The target is a YbjN domain-containing protein from a Candidatus Methanomethylophilaceae archaeon, possibly one domain of a longer chain. Its binding site spans several strands and the helices and loops around them.

Target sequence: MFGIKKDNKKSVADKEMIVGLIKKFLDECDVHYGYDDSEKIFRAVFKGDDLPIRTLMKVTEVSVQFVCLLDMQADSGKYRDVCWRLNDINRTLSFGAFYLDPNDGFVSFEYGLIYADSNISSSTLRSTLALVIETVDQHDGELKKIAEPSERNLNPMFG

The starting minibinder has 65 residues: MSADFEQDEEDDSVNPDDSLDEFLEGWGERFLASVDARGVSPEERARKLRAAAGYIDRRLARLRA

The predicted pose of the binder on its target:
Amino acid sequence: MFGIKKDNKKSVADKEMIVGLIKKFLDECDVHYGYDDSEKIFRAVFKGDDLPIRTLMKVTEVSVQFVCLLDMQADSGKYRDVCWRLNDINRTLSFGAFYLDPNDGFVSFEYGLIYADSNISSSTLRSTLALVIETVDQHDGELKKIAEPSERNLNPMFG
Amino acid sequence: MSADFEQDEEDDSVNPDDSLDEFLEGWGERFLASVDARGVSPEERARKLRAAAGYIDRRLARLRA
Repeated sequence: MFGIKKDNKKSVADKEMIVGLIKKFLDECDVHYGYDDSEKIFRAVFKGDDLPIRTLMKVTEVSVQFVCLLDMQADSGKYRDVCWRLNDINRTLSFGAFYLDPNDGFVSFEYGLIYADSNISSSTLRSTLALVIETVDQHDGELKKIAEPSERNLNPMFG
Repeated sequence: MSADFEQDEEDDSVNPDDSLDEFLEGWGERFLASVDARGVSPEERARKLRAAAGYIDRRLARLRA
């Protein structure tokens, strides 16, 4: 179906070049990160206003895939509310999307940055990472509240 | 000298010697610690542990595909 593939030597060289660009970019930004060479995945945790933002960047043959794992899980009775809000948020995004996994209720933010020409500028990496982090940070607190089990009714002493 | 990408040094679990699996396990453990603080039942905790493990496996599988 899509077994679109480049020459293996060119593809390996392209990935290594992109990995090098990301390392240089992260080093220039003084970001603490880990890197798994066998998977070509960078990992880092960024500070958010509400929750830490656990971020993966995988270099594939044609893209850098950004994945943020939100520190939240939707209660089983809240899937519809969370999914409705995710759709409403996603409609406003210029790039990327939040996804709820129906198997377990966890939420991620995902975006693929294409590099088919093996040319990603440091400015593009900076703008992309900043926007990914800002987008997650902007919504994770609200989403986590929606995802939690419903609170009990008002305390009987209320009134 | 402030970078655009702030990181909490005390909450920085990224260690160059740690594996990708250990990093993802750290996410799951942080989530479970939050669940434990709310005092959920043992049955609910076990279910959440299985859910977190399954989610991690599916995310890794997507990234590897």

The binder meets the site with a long opening loop and two helices. Each variant makes one or more swaps in the parent, the best binder so far. All structures here, and every gain, loss or tie, are computed estimates rather than measurements.

## Variant 1

What happens when the binder's loop residue Ser19 changes to Trp?

Result: Predicted affinity is much lower. Ser19 only grazes target Arg43, and with Trp the binder has no reliable pose. The large ring may be hard to accommodate here.

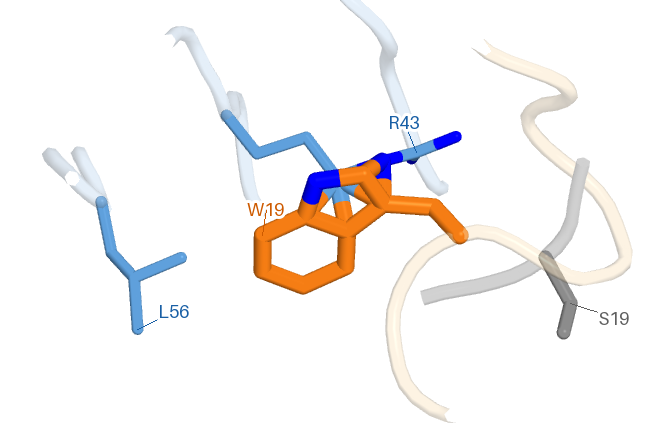
Ser19 to Trp near target Arg43 and Leu56, with the old side chain gray, the new one orange and target residues blue. Throughout, dashed lines are the polar contacts of just the one model drawn; a bond that most other predictions lack is treated as absent in the text.

## Variant 2

How does Ser19 to Tyr compare with the parent?

Result: Predicted binding is reduced. Tyr finds no lasting partner, and binder Arg59 leaves target Leu69. Both aromatic swaps suggest that this position favors a small residue.

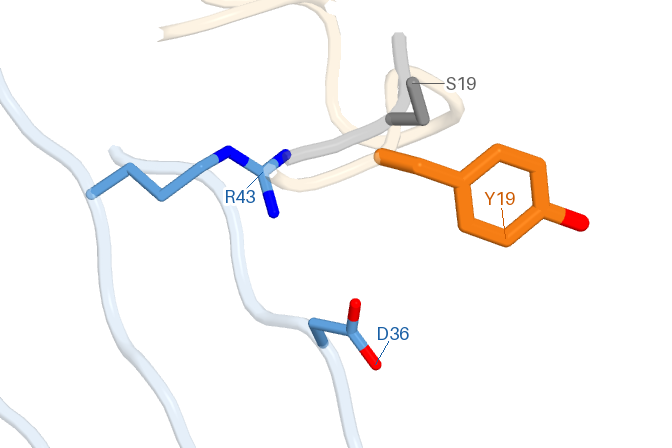
Ser19 to Tyr near target Asp36 and Arg43.

## Variant 3

What follows from Phe23 to Leu in the first helix and Tyr55 to Ile in the second?

Result: Predicted affinity is far lower. In the parent, Phe23 lies against target Arg43, Ala44, Val45 and Leu56, while Tyr55 meets target Leu69, Asp101, Asp104 and Phe106. Without these rings no dependable pose emerges, though either swap could be responsible.

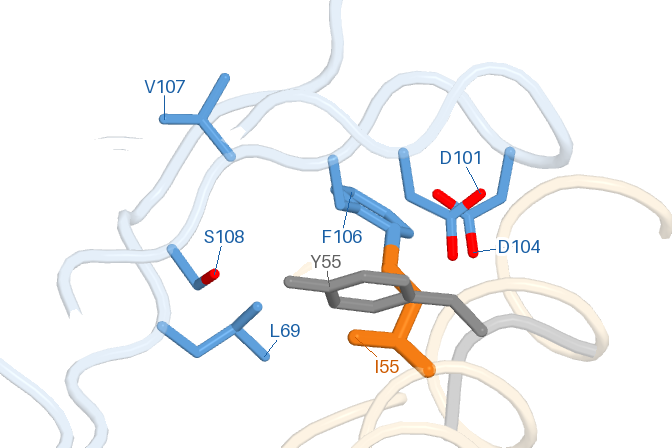
Tyr55 to Ile among target Leu69, Asp101, Asp104 and Phe106.

## Variant 4

What does Asp4 to Asn do in the opening loop?

Result: Predicted binding is essentially unchanged. Neutral Asn gives up the salt bridge to target Arg126, and binder Leu63 slips off target Ile41. The charge pair appears dispensable.

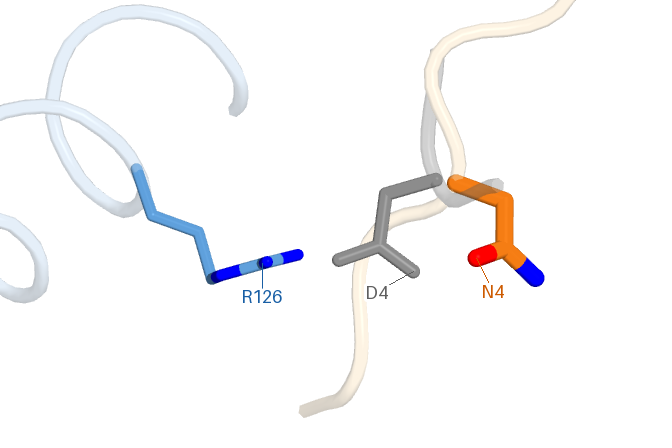
Asp4 to Asn beside target Arg126.

## Variant 5

How do Ala3 to Asp, Asp11 to Tyr and Tyr55 to Val fare together?

Result: Predicted binding is sharply reduced, and the pose becomes uncertain. Loop residues Ala3 and Asp11 have no regular target partners in the parent, so suspicion falls on replacing the well-packed Tyr55 with short, branched Val.

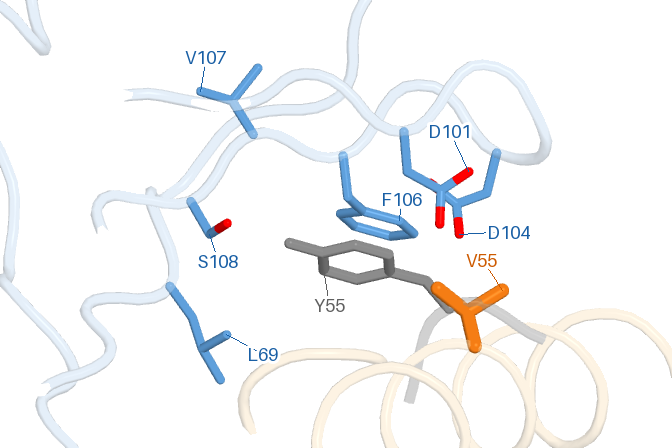
Tyr55 to Val among target Leu69, Asp101, Asp104 and Phe106.

## Variant 6

What comes of Ser34 to Asp in the first helix?

Result: Predicted binding is improved. Ser barely reaches target Lys144, whereas negatively charged Asp forms a salt bridge with it. That probably accounts for the gain, which comes even as binder Arg59 loses target Leu69. This variant becomes the parent.

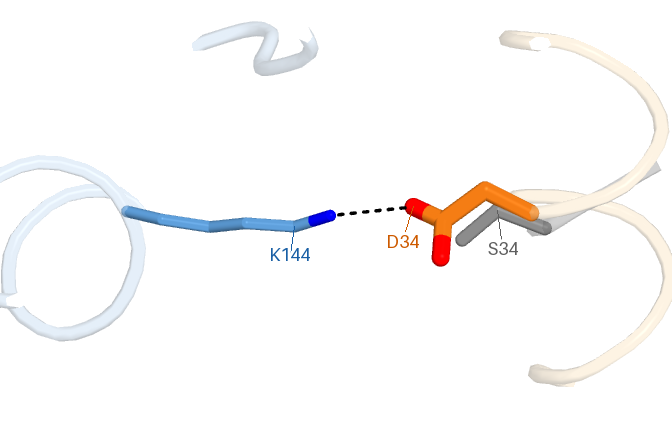
Ser34 to Asp beside target Lys144.

## Variant 7

What is the effect of Glu9 to Lys, Phe23 to Val and Arg58 to Asn?

Result: Predicted affinity is lower. Val23 keeps only target Arg43 from the broad patch that Phe covers. In the second helix, Asn58 lacks the charge and reach for Arg's salt bridges to target Asp101 and Asp104. Either loss could matter, while Lys9 gives up only a faint touch on target His32.

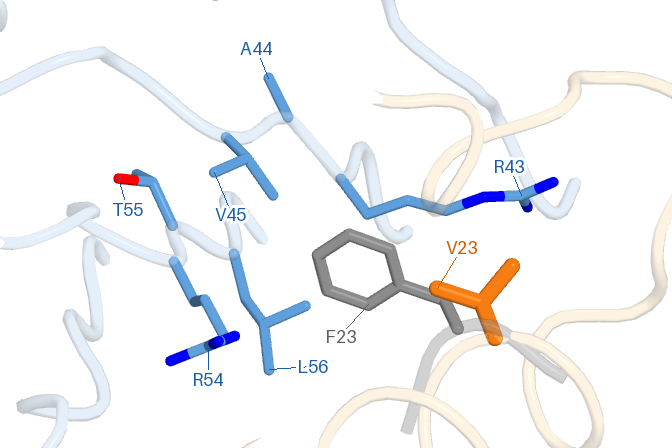
Phe23 to Val against target Arg43, Ala44, Val45 and Leu56.

## Variant 8

What if the opening loop takes Met1 to Ser, Asp4 to Ile and Val14 to Phe?

Result: Predicted affinity is higher. Val14 rests on target Tyr33 and Ala44, and Phe extends that contact to His32, Arg43 and Val45. Neither Ser1 nor Ile4 holds onto the target, so the ring is the likeliest contributor, though it is not tested alone. All three swaps carry forward.

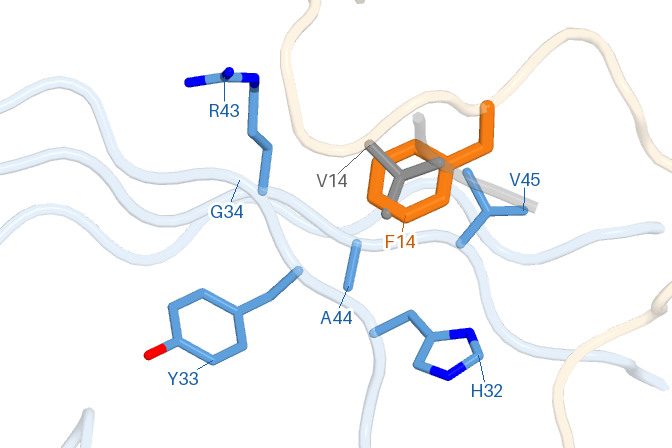
Val14 to Phe against target His32, Tyr33, Arg43, Ala44 and Val45.

## Variant 9

Where do Arg38 to Val, Tyr55 to Phe and Arg64 to Val lead?

Result: Predicted binding is greatly reduced. Phe55 keeps target Leu69 and Phe106 but loses Asp101 and Asp104, hinting that Tyr's hydroxyl suits this acidic edge. However, Val64 also loosens the second helix's contact with target Glu39, so the cause may be shared. Position 38 has no stable partner either way.

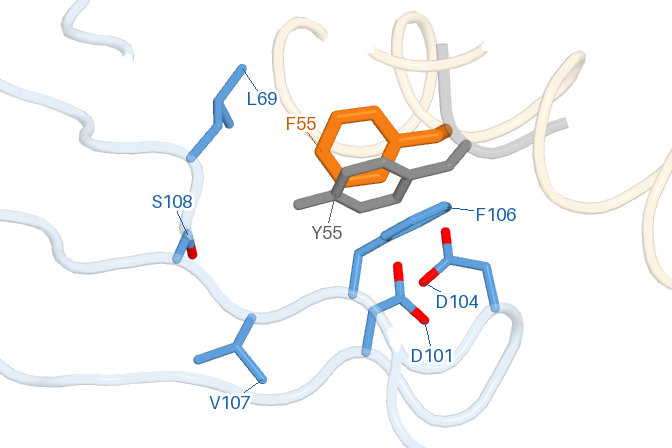
Tyr55 to Phe among target Leu69, Asp101, Asp104 and Phe106.

## Variant 10

How does the binder respond to Gly54 to Arg and Arg62 to Glu, both in the second helix?

Result: Predicted binding is improved. Neither new side chain stays in touch with the target, and Arg62's salt bridge to target Glu110 disappears, so their own contacts do not explain the gain. Elsewhere, binder Phe23 and Phe31 gain backbone hydrogen bonds to target Arg54 and Asp71, respectively, and binder Trp27 settles on target Leu69. The helices may sit better. Both swaps join the parent.

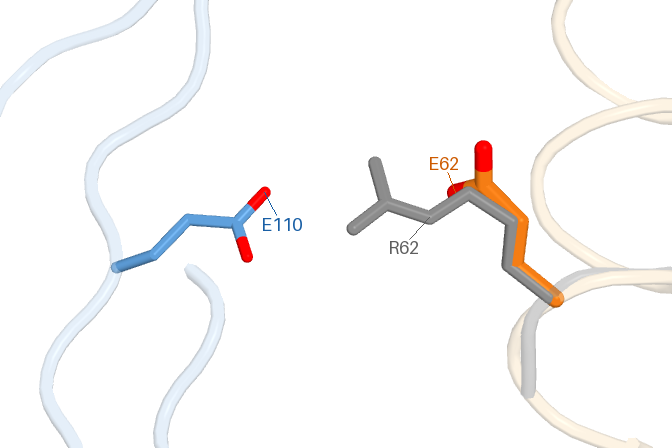
Arg62 to Glu beside target Glu110.

## Variant 11

Does Arg38 to Met, in the first helix, make a difference?

Result: Predicted affinity stays about level. Met reaches target Pro149, where Arg has no consistent contact, but this added packing seems to be worth little. The parent keeps Arg38.

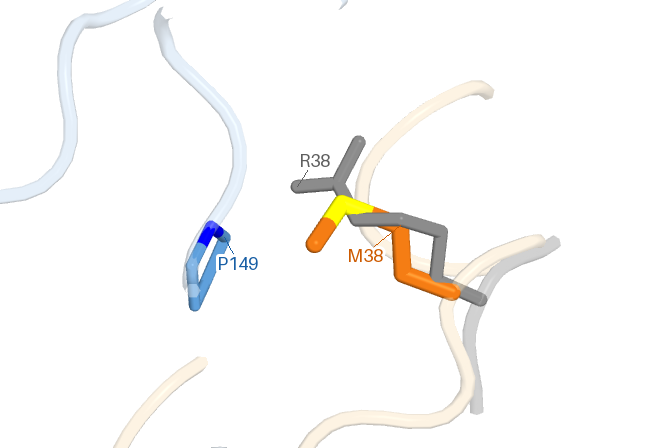
Arg38 to Met beside target Pro149.

## Variant 12

What do Gln7 to Asp and Asp34 to Ser do together?

Result: Predicted affinity is lower. Loop residue Gln7 lies against target Val31, His32 and Phe46 and hydrogen-bonds to the backbone of His32 and Val45, but the shorter Asp retains only His32. Ser34 undoes the salt bridge to target Lys144. Since gaining that bridge accompanies an improvement in variant 6, losing it plausibly contributes here.

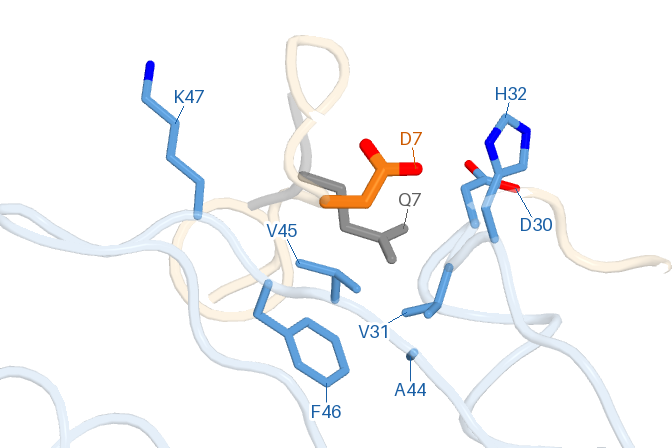
Gln7 to Asp near target Val31, His32, Val45 and Phe46.

## Variant 13

What about Tyr55 to Leu on its own?

Result: Predicted affinity is much lower. Leu touches target Asp104 and Phe106 but loses Leu69 and Asp101, and nearby binder Ala51 leaves target Phe106. This single swap shows that Tyr55 matters in the predictions, probably because it spans both hydrophobic and polar neighbors.

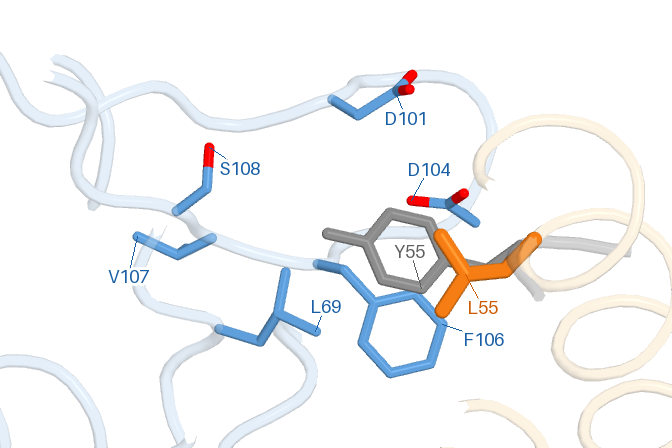
Tyr55 to Leu among target Leu69, Asp101, Asp104 and Phe106.

## Variant 14

What follows from Asp18 to Asn in the loop and Leu24 to Gln in the first helix?

Result: Predicted binding is strongly reduced, leaving no trustworthy pose. In the parent, Asp18 makes a backbone hydrogen bond to target Arg43, and Leu24 just brushes target Leu56 and Leu69. Polar Gln might disturb the binder's own packing, but these contacts do not settle the cause.

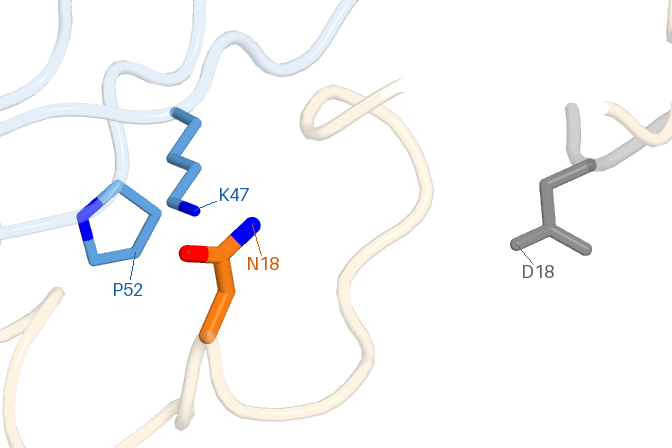
Asp18 to Asn, laid onto the parent's pose, with target Lys47 and Pro52.

## Variant 15

How do the loop swaps Glu9 to Thr and Phe14 to Leu turn out?

Result: Predicted binding is reduced. Thr9 skims target His32 just as Glu does. Leu14 keeps target Val45 and picks up Pro52, but abandons His32, Tyr33, Arg43 and Ala44. A flat ring seems to cover this strand surface better.

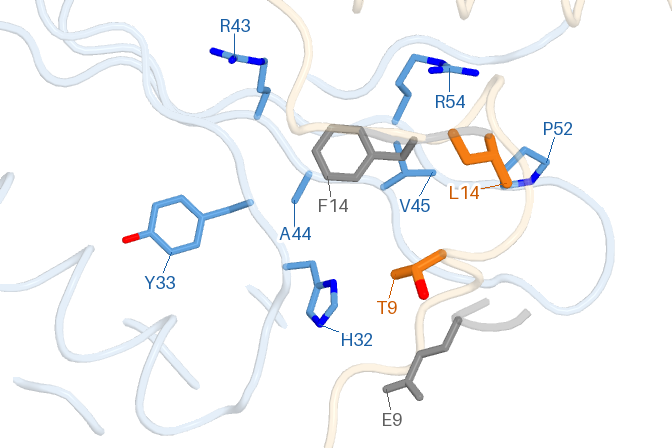
Phe14 to Leu and Glu9 to Thr near target His32, Tyr33, Val45 and Pro52.

## Variant 16

What happens with Phe14 to Met and, late in the second helix, Leu63 to Phe?

Result: Predicted affinity is far lower. Met14, like Leu, touches only target Val45 and Pro52. Phe63 keeps target Ile41 and Lys58 and adds Leu56 and Val67, so more contact there does not rescue the variant. Its bulk could even add to the loss.

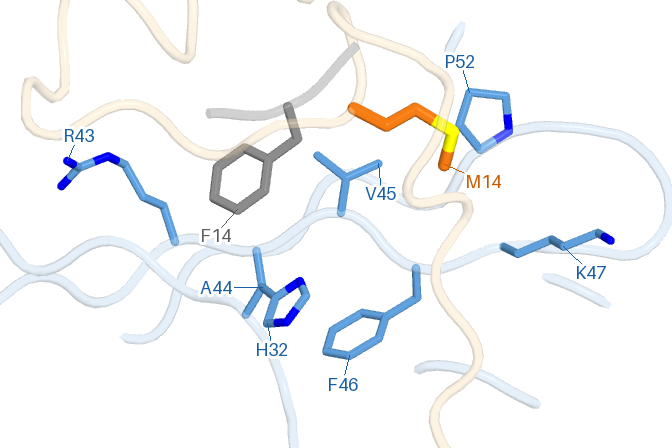
Phe14 to Met near target His32, Arg43, Val45 and Pro52.

## Variant 17

What comes of Leu20 to Arg and Phe31 to Thr, both in the first helix?

Result: Predicted binding is greatly reduced, and no pose can be assigned with confidence. In the parent, Leu20 rests on target Ile41 and Arg43, where another positive charge could be repelled. Phe31 lies against target Gln73 and Phe106, which small Thr would struggle to cover. Either swap may be responsible.

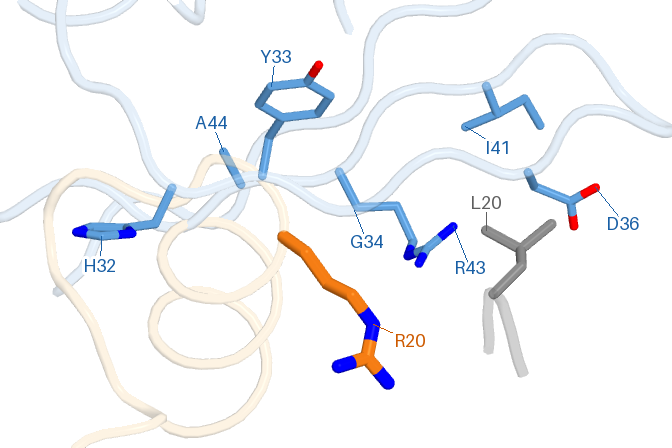
Leu20 to Arg, laid onto the parent's pose, near target Asp36, Ile41 and Arg43.

## Variant 18

How do Ala3 to Ser, Gln7 to Ser and Asp11 to Gly affect the opening loop?

Result: Predicted binding is about the same. Ser7 retains only the hydrogen bond to target His32's backbone, and positions 3 and 11 remain unengaged. Meanwhile, binder Asp8 pairs backbones with target Val45, and binder Ile4 reaches target Ile133 and Glu134, perhaps compensating. The parent stays.

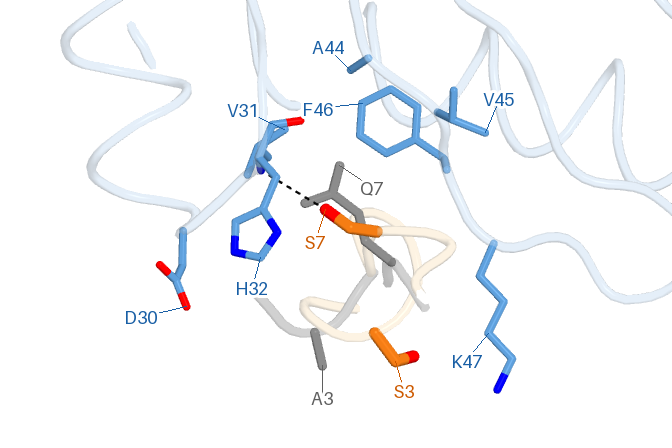
Gln7 to Ser and Ala3 to Ser, with target Val31, His32, Val45 and Phe46.

## What the target favors

The best design is variant 10, whose predicted affinity is much higher than the start's and whose modelled interface is confident. It carries Met1 to Ser, Asp4 to Ile, Val14 to Phe, Ser34 to Asp, Gly54 to Arg and Arg62 to Glu.

Final sequence: SSAIFEQDEEDDSFNPDDSLDEFLEGWGERFLADVDARGVSPEERARKLRAAARYIDRRLAELRA

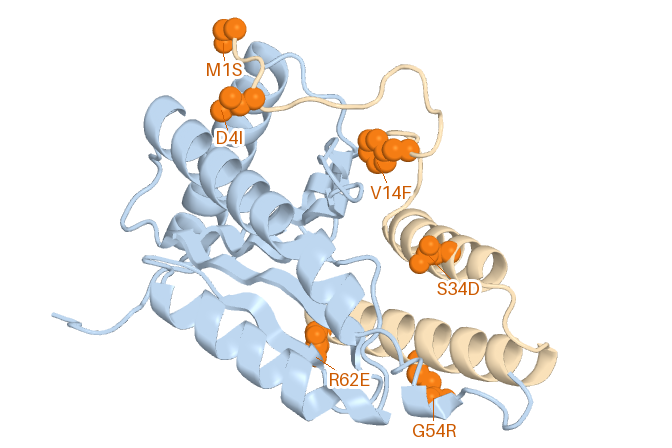
The final complex, with the target pale blue, the binder pale orange and side chains that differ from the start as orange spheres.

The predictions favor aromatic side chains across the target's strands. The clearest case is binder Tyr55, between target Leu69, Asp101 and Phe106. Binder Phe14 and Phe23 around target Arg43 to Val45, and binder Leu20 and Phe31, also look worth keeping, though that evidence comes from combined swaps. Binder Phe5, nestled against target Phe25, Phe46, Leu129 and Ile133, and binder Trp27, on target Leu69 and Phe106, make broad contacts but are never varied.

Charge appears useful in particular places: an acid at binder position 34 facing target Lys144, and probably Arg58 facing target Asp101 and Asp104. The starting salt bridges from binder positions 4 and 62 are expendable, and position 7 can take Ser, at least alongside other loop swaps.

The predictions argue against bulky rings at binder position 19, replacing Tyr55, and trading the rings at 14 or 23 for aliphatic side chains.